The starting design is an 80-residue minibinder that drapes its strands around the N-terminal segment of its target and rests its second helix on an aromatic surface. The target is a killer toxin Kp4 domain-containing protein from sordariomyceta.

Target sequence: MHSNTAITILIALAGIGSVSAKGINCEGAAGCSFAGTGIAKKLQGYINSASDSTWFNNGQQIACANGICAFFQGTGGGWGSDAKRLAADIVGHGCGVCGSAPFYYPNPNDISTYGEMTFNAVGKDCGVCLCSDPNCSDP

Starting design: DQVVPITRAQLEALRKSPAARMNGLRVARRLGLDEKKLNFLVPTADGGAALIVANKDLTEATAYHLDGKTVKKVPVEFLD

Backbone model:
Amino acid sequence: MHSNTAITILIALAGIGSVSAKGINCEGAAGCSFAGTGIAKKLQGYINSASDSTWFNNGQQIACANGICAFFQGTGGGWGSDAKRLAADIVGHGCGVCGSAPFYYPNPNDISTYGEMTFNAVGKDCGVCLCSDPNCSDP
Amino acid sequence: DQVVPITRAQLEALRKSPAARMNGLRVARRLGLDEKKLNFLVPTADGGAALIVANKDLTEATAYHLDGKTVKKVPVEFLD
Repeated sequence: MHSNTAITILIALAGIGSVSAKGINCEGAAGCSFAGTGIAKKLQGYINSASDSTWFNNGQQIACANGICAFFQGTGGGWGSDAKRLAADIVGHGCGVCGSAPFYYPNPNDISTYGEMTFNAVGKDCGVCLCSDPNCSDP
Repeated sequence: DQVVPITRAQLEALRKSPAARMNGLRVARRLGLDEKKLNFLVPTADGGAALIVANKDLTEATAYHLDGKTVKKVPVEFLD
């Protein structure tokens, strides 16, 4: 009669290493070059409007502008307060469009172990908005 | 009703993961949970995450599922 729906956890095997990434970088995909200027600050502005207590899944678009989105990568997800902190770190480093900050910047500053927040080009963005805003709509 | 199936081997792997522990503590603090327990954050197949809260000897555990909308307490089902 009653069946449970399984929430399957995903545990990656340790020890298959990529090169350890450290510190903040302003790198990204080719689309970053075509997005225009001031994108990182625009994303920061949208992120600052989020609730500190909103949970964003890893890979969930948090905010977008001109095909560039902010999202957590290589983490288990994060709160709006985490997003605000890391967006300020990316912008404060001097990134104009795309960039990544280690989740626990400045220490540990290890992206490969703890993941990151990134501003990077995506195939389909949520608009020019904070993606959780109910007024946000596809362009 | 939802459950988080887990094995003892998976719990041991989470205990050895610095990321799972550090992320788990961060989430547990935000949720007001007991930081003296073992708190592991782990991705789930639906794209969300589970906070696994376990006793020190890994004989008892419960979970909190984070799916981008809500945080829900979910029982753990030990498979072994």

Every structure and outcome here comes from computational prediction, and none from measurement.

The binder's first residues and its P43 and A45 form backbone hydrogen bonds along target T5 to L10, while nearby side chains cover target I7, I9 and I11. From helix 2, binder M22, N23 and R26 surround target Y104, and V27, R30 and L31 reach target W55 and W79. This design is the first parent sequence, the best so far against which each round is judged.

## Round 1: V3Q

Were the binder to take on V3Q, predicted binding would stay about the same. Like valine, glutamine in this N-terminal loop lies against target N4 and keeps the backbone hydrogen bonds to target T5 and I7. Those bonds need no particular side chain, which may explain the tolerance.

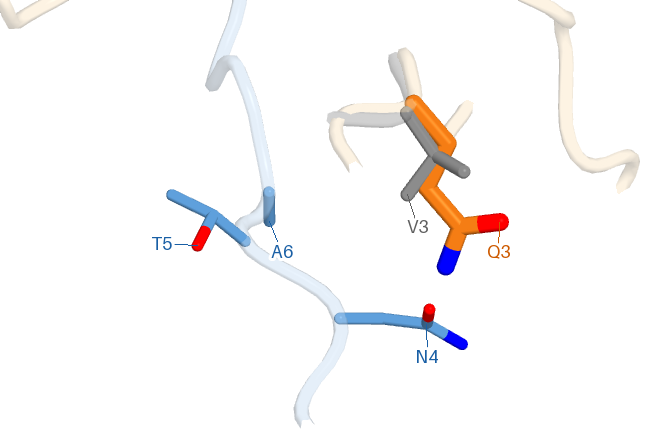
V3Q beside target N4, T5 and A6, with the old side chain in gray, the new one in orange and target residues in blue. The close-ups each come from a single predicted structure, whose polar contacts are dashed; the text counts only contacts that most of the models share.

## Round 2: V3Y

Engineered into the parent sequence, V3Y preserves modelled binding. The ring leaves target N4 for T5 and A6, and the backbone bonds again survive. Extra bulk fits here without evident benefit, so V3 stays.

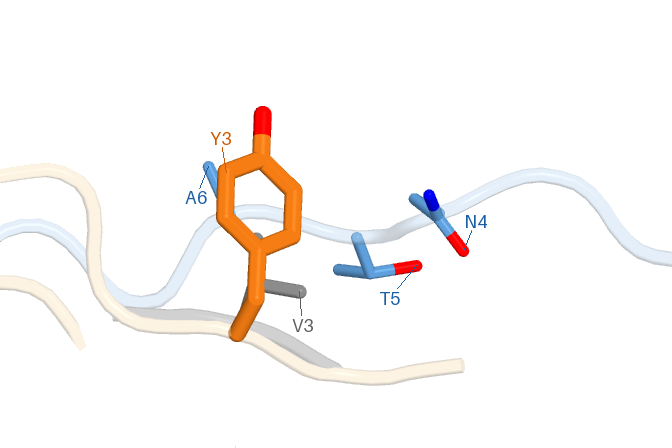
V3Y with target N4, T5 and A6.

## Round 3: D1G and L41F

For D1G with L41F, the predicted direction of binding is downward. Binder G1 adds a backbone hydrogen bond to target N4, and F41 in strand 2 spreads from target G76 onto T75. However, binder V27, R30 and D67 lose contacts with target W55, D52 and N57, respectively. Local gains may come at the cost of fit elsewhere, though neither substitution can be singled out.

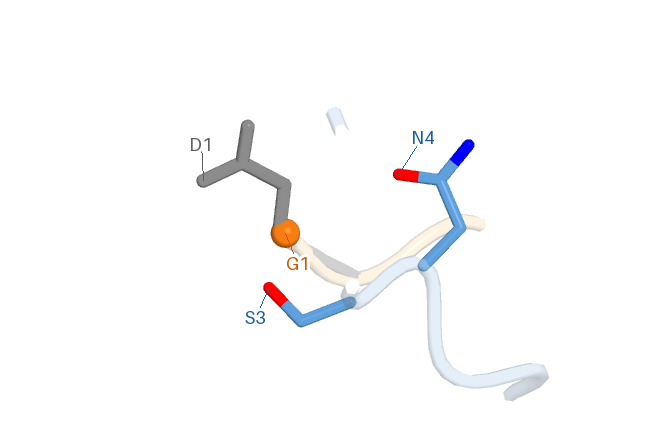
D1G near target S3 and N4, with the old binder laid onto the new pose.

## Round 4: R26K

With R26K, the binder likely ranks far below the parent sequence. Arginine in helix 2 forms a salt bridge with target D82, hydrogen-bonds to target G77 and Y104, and lies against target F103 and Y104. With lysine, no reliable pose emerges. Positive charge alone seems insufficient, perhaps because lysine lacks a flat group that can both donate hydrogen bonds and rest against rings.

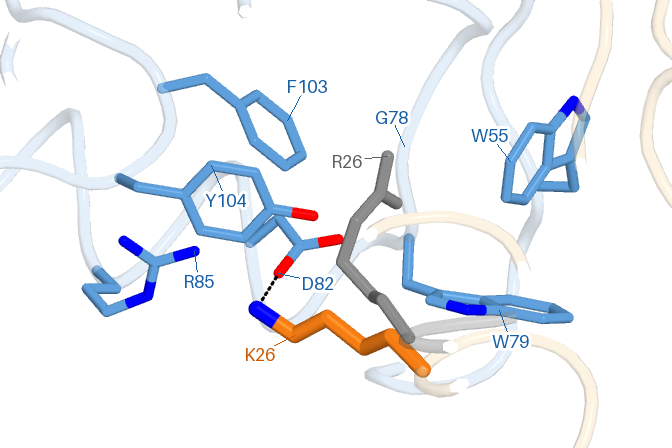
R26K among target W55, W79, D82, F103 and Y104.

## Round 5: N23L and A45G

Introduced together, N23L and A45G produce a large predicted loss, leaving the binder's placement uncertain. Leucine cannot replace the side-chain hydrogen bond from binder N23 to target Y104, and glycine may loosen the loop whose backbone binds target T8. Either could be responsible.

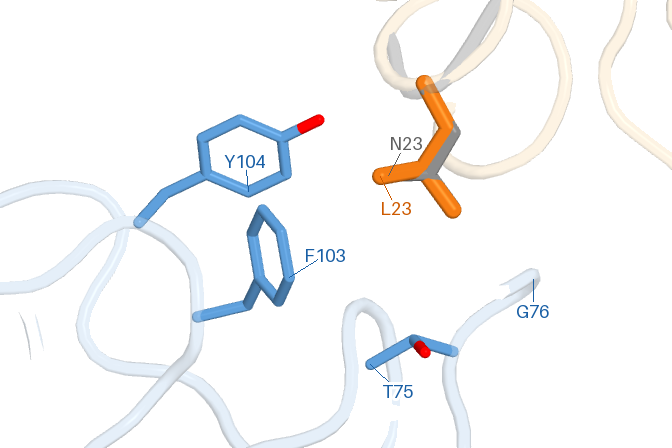
N23L near target T75, G76, F103 and Y104, with the variant laid onto the earlier design's pose.

## Round 6: R30H

Were the binder to adopt R30H, the expected result would be improved binding. Arginine in helix 2 touches target W79 and hydrogen-bonds to target S81 and the backbone of D52. Histidine gives up both bonds and settles against target S53 and W79. A compact side chain may suit this tryptophan surface better than a long, charged one. R30H enters the parent sequence.

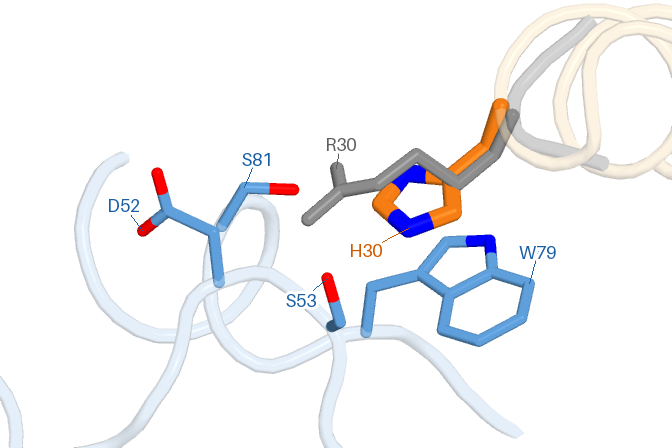
R30H with target D52, S53, W79 and S81.

## Round 7: V42A and A50V

Built into the parent sequence, V42A and A50V leave predicted binding much as it was. In strand 2, alanine still reaches target I9 as valine did. In strand 3, V50 only grazes target I7 and I9, where alanine grazed I9. Hydrophobic cover seems little changed, and the pair is set aside.

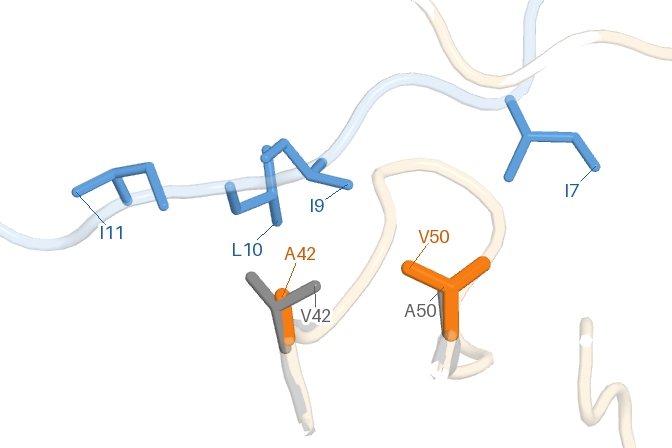
V42A and A50V beside target I7, I9, L10 and I11.

## Round 8: S17D and N23H

For S17D with N23H, modelled binding moves upward. Binder loop position 17 has no stable target contact before or after. In helix 2, H23 retains asparagine's hydrogen bond to target Y104, adds one to the backbone of target Y114, and nestles among target T75, F103, Y104 and Y114. A polar ring plausibly suits this aromatic cluster, although its effect is not separated from that of S17D. Both are carried forward.

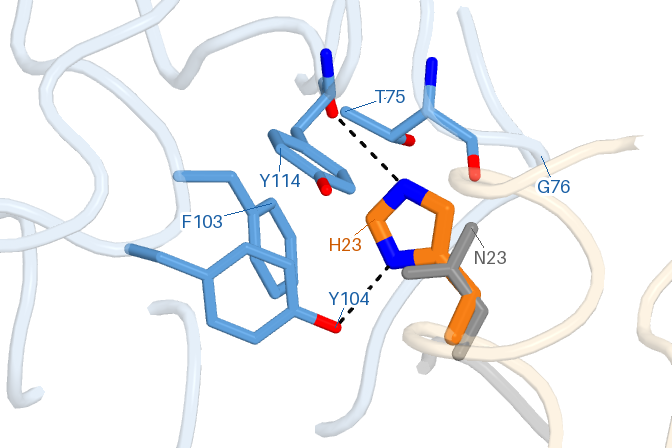
N23H among target T75, G76, F103, Y104 and Y114.

## Round 9: R26H, V42A and G68P

With R26H, V42A and G68P, the binder likely ranks above the parent sequence. H26 replaces the salt bridge to target D82 with a hydrogen bond and loses the bond to target Y104, but still rests against F103 and Y104. Unlike lysine, it shares arginine's flat, hydrogen-bonding character.

Binder A42 stays on target I9, while P68 trades glycine's backbone hydrogen bond to target N57 for packing and may stiffen its loop. Credit cannot be divided among the three, and all join the parent sequence.

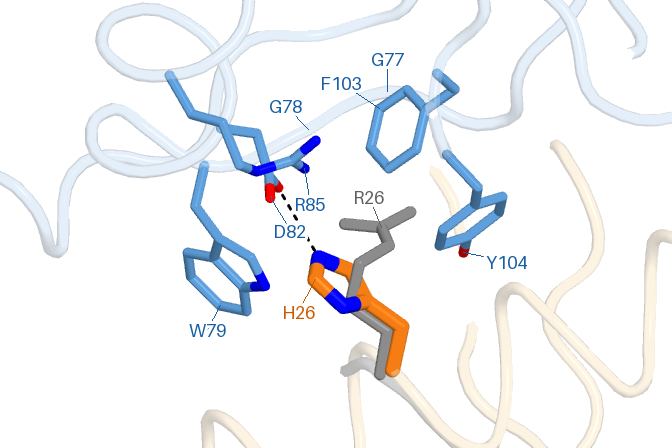
R26H with target W79, D82, R85, F103 and Y104.

## Round 10: L31Y

Introduced into the parent sequence, L31Y produces a large loss in computed binding. Both leucine and tyrosine touch target W79 from helix 2, but binder V71 now loses its contact with that tryptophan. The bigger ring may crowd a shared site, though the contacts only partly explain so steep a drop.

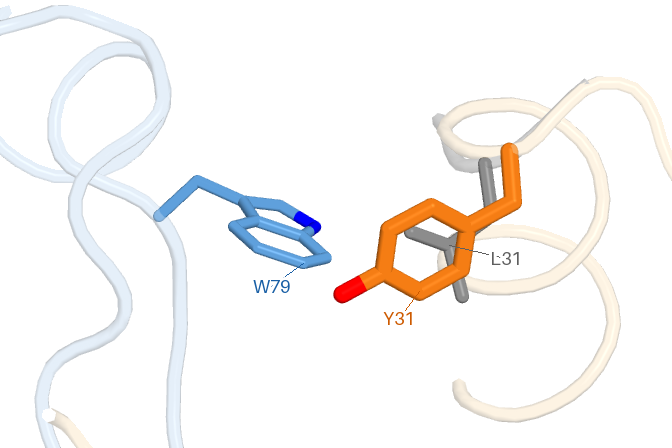
L31Y against target W79.

## Round 11: V3S, T44W and V74Y

Were the binder to take on V3S, T44W and V74Y, predicted binding would weaken. In strand 2, threonine spans target I7, T8 and I9, whereas tryptophan reaches only I7. Y74 in strand 5 also stays on target I7. Binder S3 loses valine's backbone bonds, and D1 loses its bond to target T5. Two large rings beside one isoleucine may displace the target's N-terminal segment.

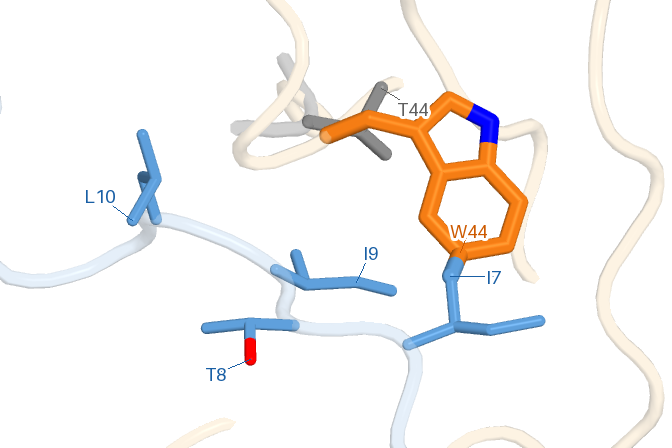
T44W beside target I7, T8, I9 and L10.

## Round 12: Q10L, A19P and D67S

Engineered in together, Q10L, A19P and D67S preserve expected binding. In helix 1, L10 keeps glutamine's contact with target I9 but loses I11. Binder P19 sits more firmly on target T113 than alanine did, and position 67 remains marginal, near target W55. Small gains and losses appear to cancel, and the parent sequence stands.

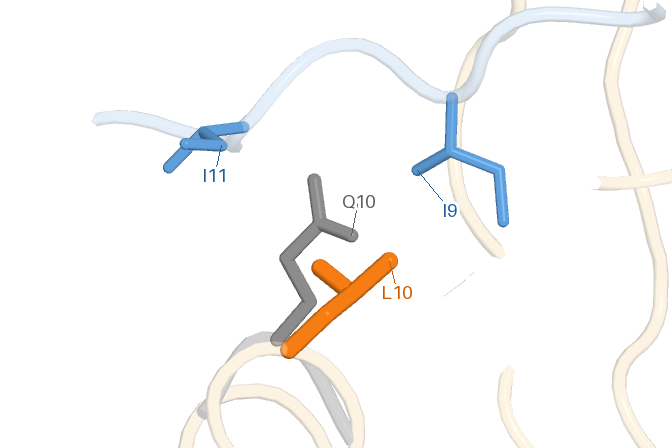
Q10L with target I9 and I11.

## Round 13: A50V

For A50V alone, predicted binding shows no clear movement. As before, valine brushes target I7 and I9, where alanine brushed only I9. This position is probably too peripheral for two extra methyl groups to matter, so A50 remains.

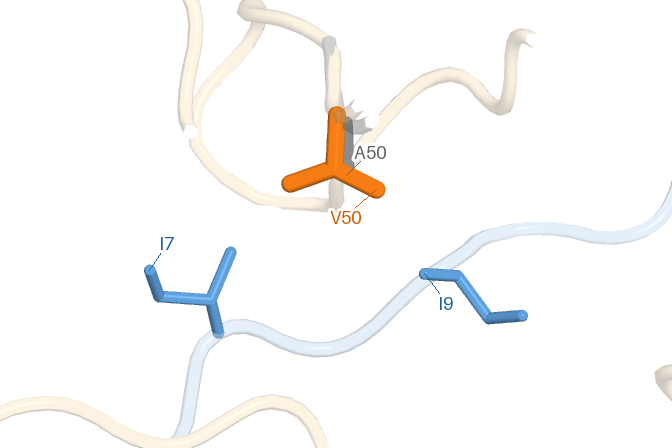
A50V near target I7 and I9.

## Round 14: Q2K, L41P and A45V

With Q2K, L41P and A45V, the binder likely ranks far below the parent sequence, and no dependable complex is modelled. The original residues contact target I7, G76 and T8, respectively. Proline lacks a backbone NH and could distort strand 2, which leads into the binder's hydrogen bonds with target L10 and T8, but the other substitutions may contribute.

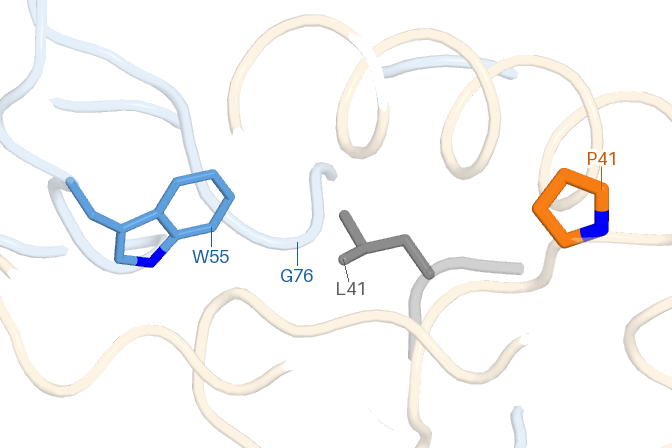
L41P near target W55 and G76, with the variant laid onto the earlier design's pose.

## Round 15: D1H, A19E and V74Y

Introduced together, D1H, A19E and V74Y produce a large predicted loss. Binder H1 loses the backbone bond to target T5, E19 presses on target Y114 where alanine only skimmed it, and Y74 stays on target I7. As in round 11, which shares V74Y, binder Q10 leaves target I9. This casts suspicion on the tyrosine without isolating it.

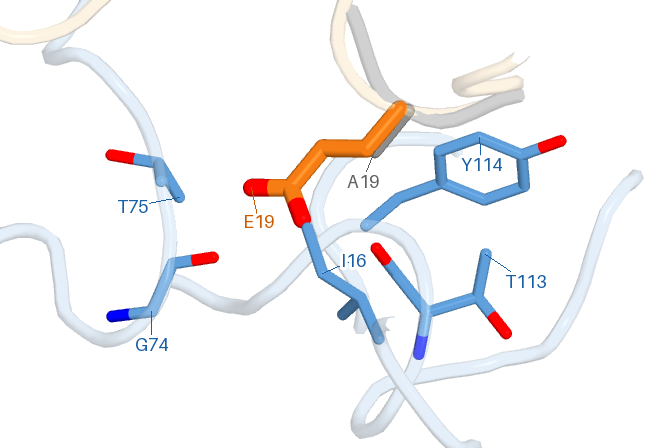
A19E with target I16, G74, T75, T113 and Y114.

## Round 16: V3H, A13Y and H30M

Were the binder to adopt V3H, A13Y and H30M, modelled binding would hardly change. H3 keeps valine's backbone bonds and adds hydrogen bonds to target N4 and T5. Y13 in helix 1 turns a faint contact with target I11 into packing. M30 covers target S53 and W79 as histidine does, suggesting that a ring is not essential there. The added contacts bring no net advantage, and none of the three is kept.

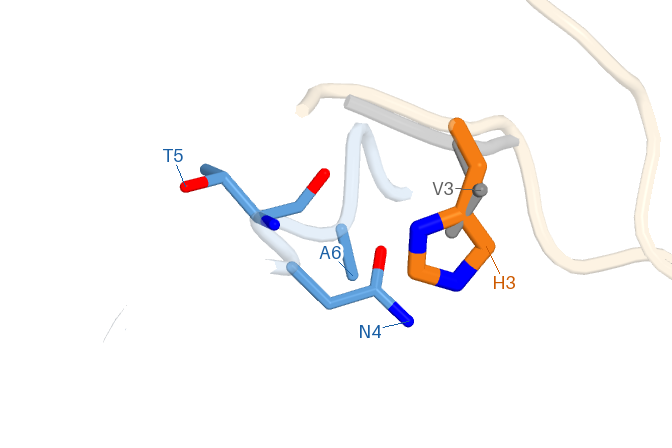
V3H beside target N4, T5 and A6.

## Round 17: Q2D, P43A and V74F

Engineered into the parent sequence, Q2D, P43A and V74F sharply weaken predicted binding, and no convincing pose is found. Binder Q2 and V74 both lie on target I7, where a charge or a large ring may fit poorly. Alanine may also relax the backbone that P43 presents to target L10. These effects cannot be disentangled.

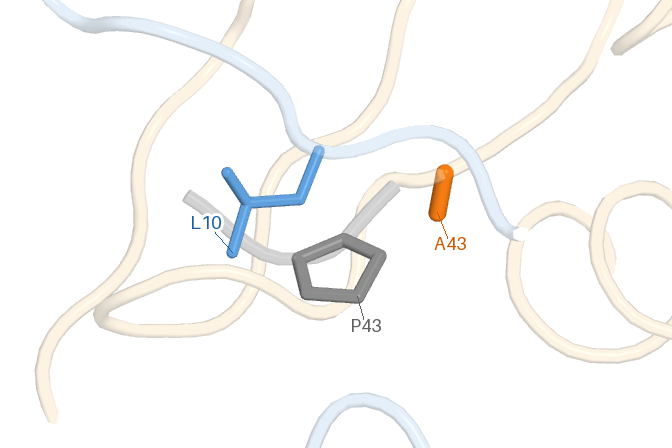
P43A near target L10, with the variant laid onto the earlier design's pose.

## What the predictions favor

The best design is the parent sequence from round 9, carrying S17D, N23H, R26H, R30H, V42A and G68P. It is predicted to bind far better than the starting design, with a confidently modelled interface.

Final design: DQVVPITRAQLEALRKDPAARMHGLHVARHLGLDEKKLNFLAPTADGGAALIVANKDLTEATAYHLDPKTVKKVPVEFLD

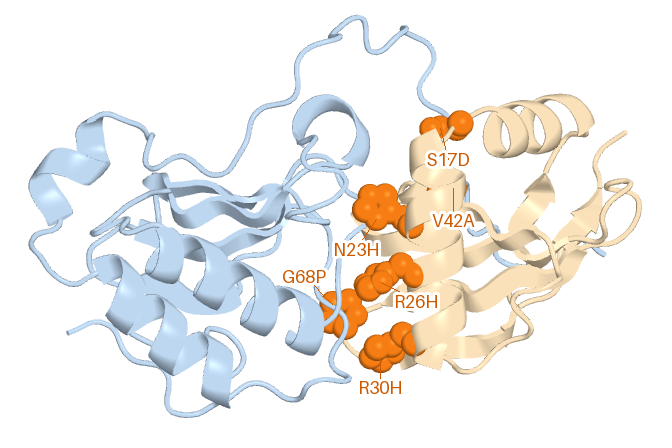
The final complex, with the target in pale blue, the binder in pale orange and side chains that differ from the start as orange spheres.

On the target's aromatic surface, the predictions favor flat, hydrogen-bonding side chains at binder positions 23 and 26, facing target F103, Y104 and D82, with binder M22 alongside. Beside target W79, they favor histidine over arginine at position 30, with methionine apparently tolerated, and leucine at 31. R26K and L31Y each bring a large predicted loss on their own.

Along the target's N-terminal segment, they favor intact backbone hydrogen bonds from binder positions 1, 3, 43 and 45, and modest side chains such as T44 and V74 around target I7 and I9. Positions 3 and 50 accept some variation. Large rings at 44 or 74, and replacements at 41, 43 or 45, appear only in combinations predicted to bind less well, so they are best avoided even though their individual effects remain unresolved.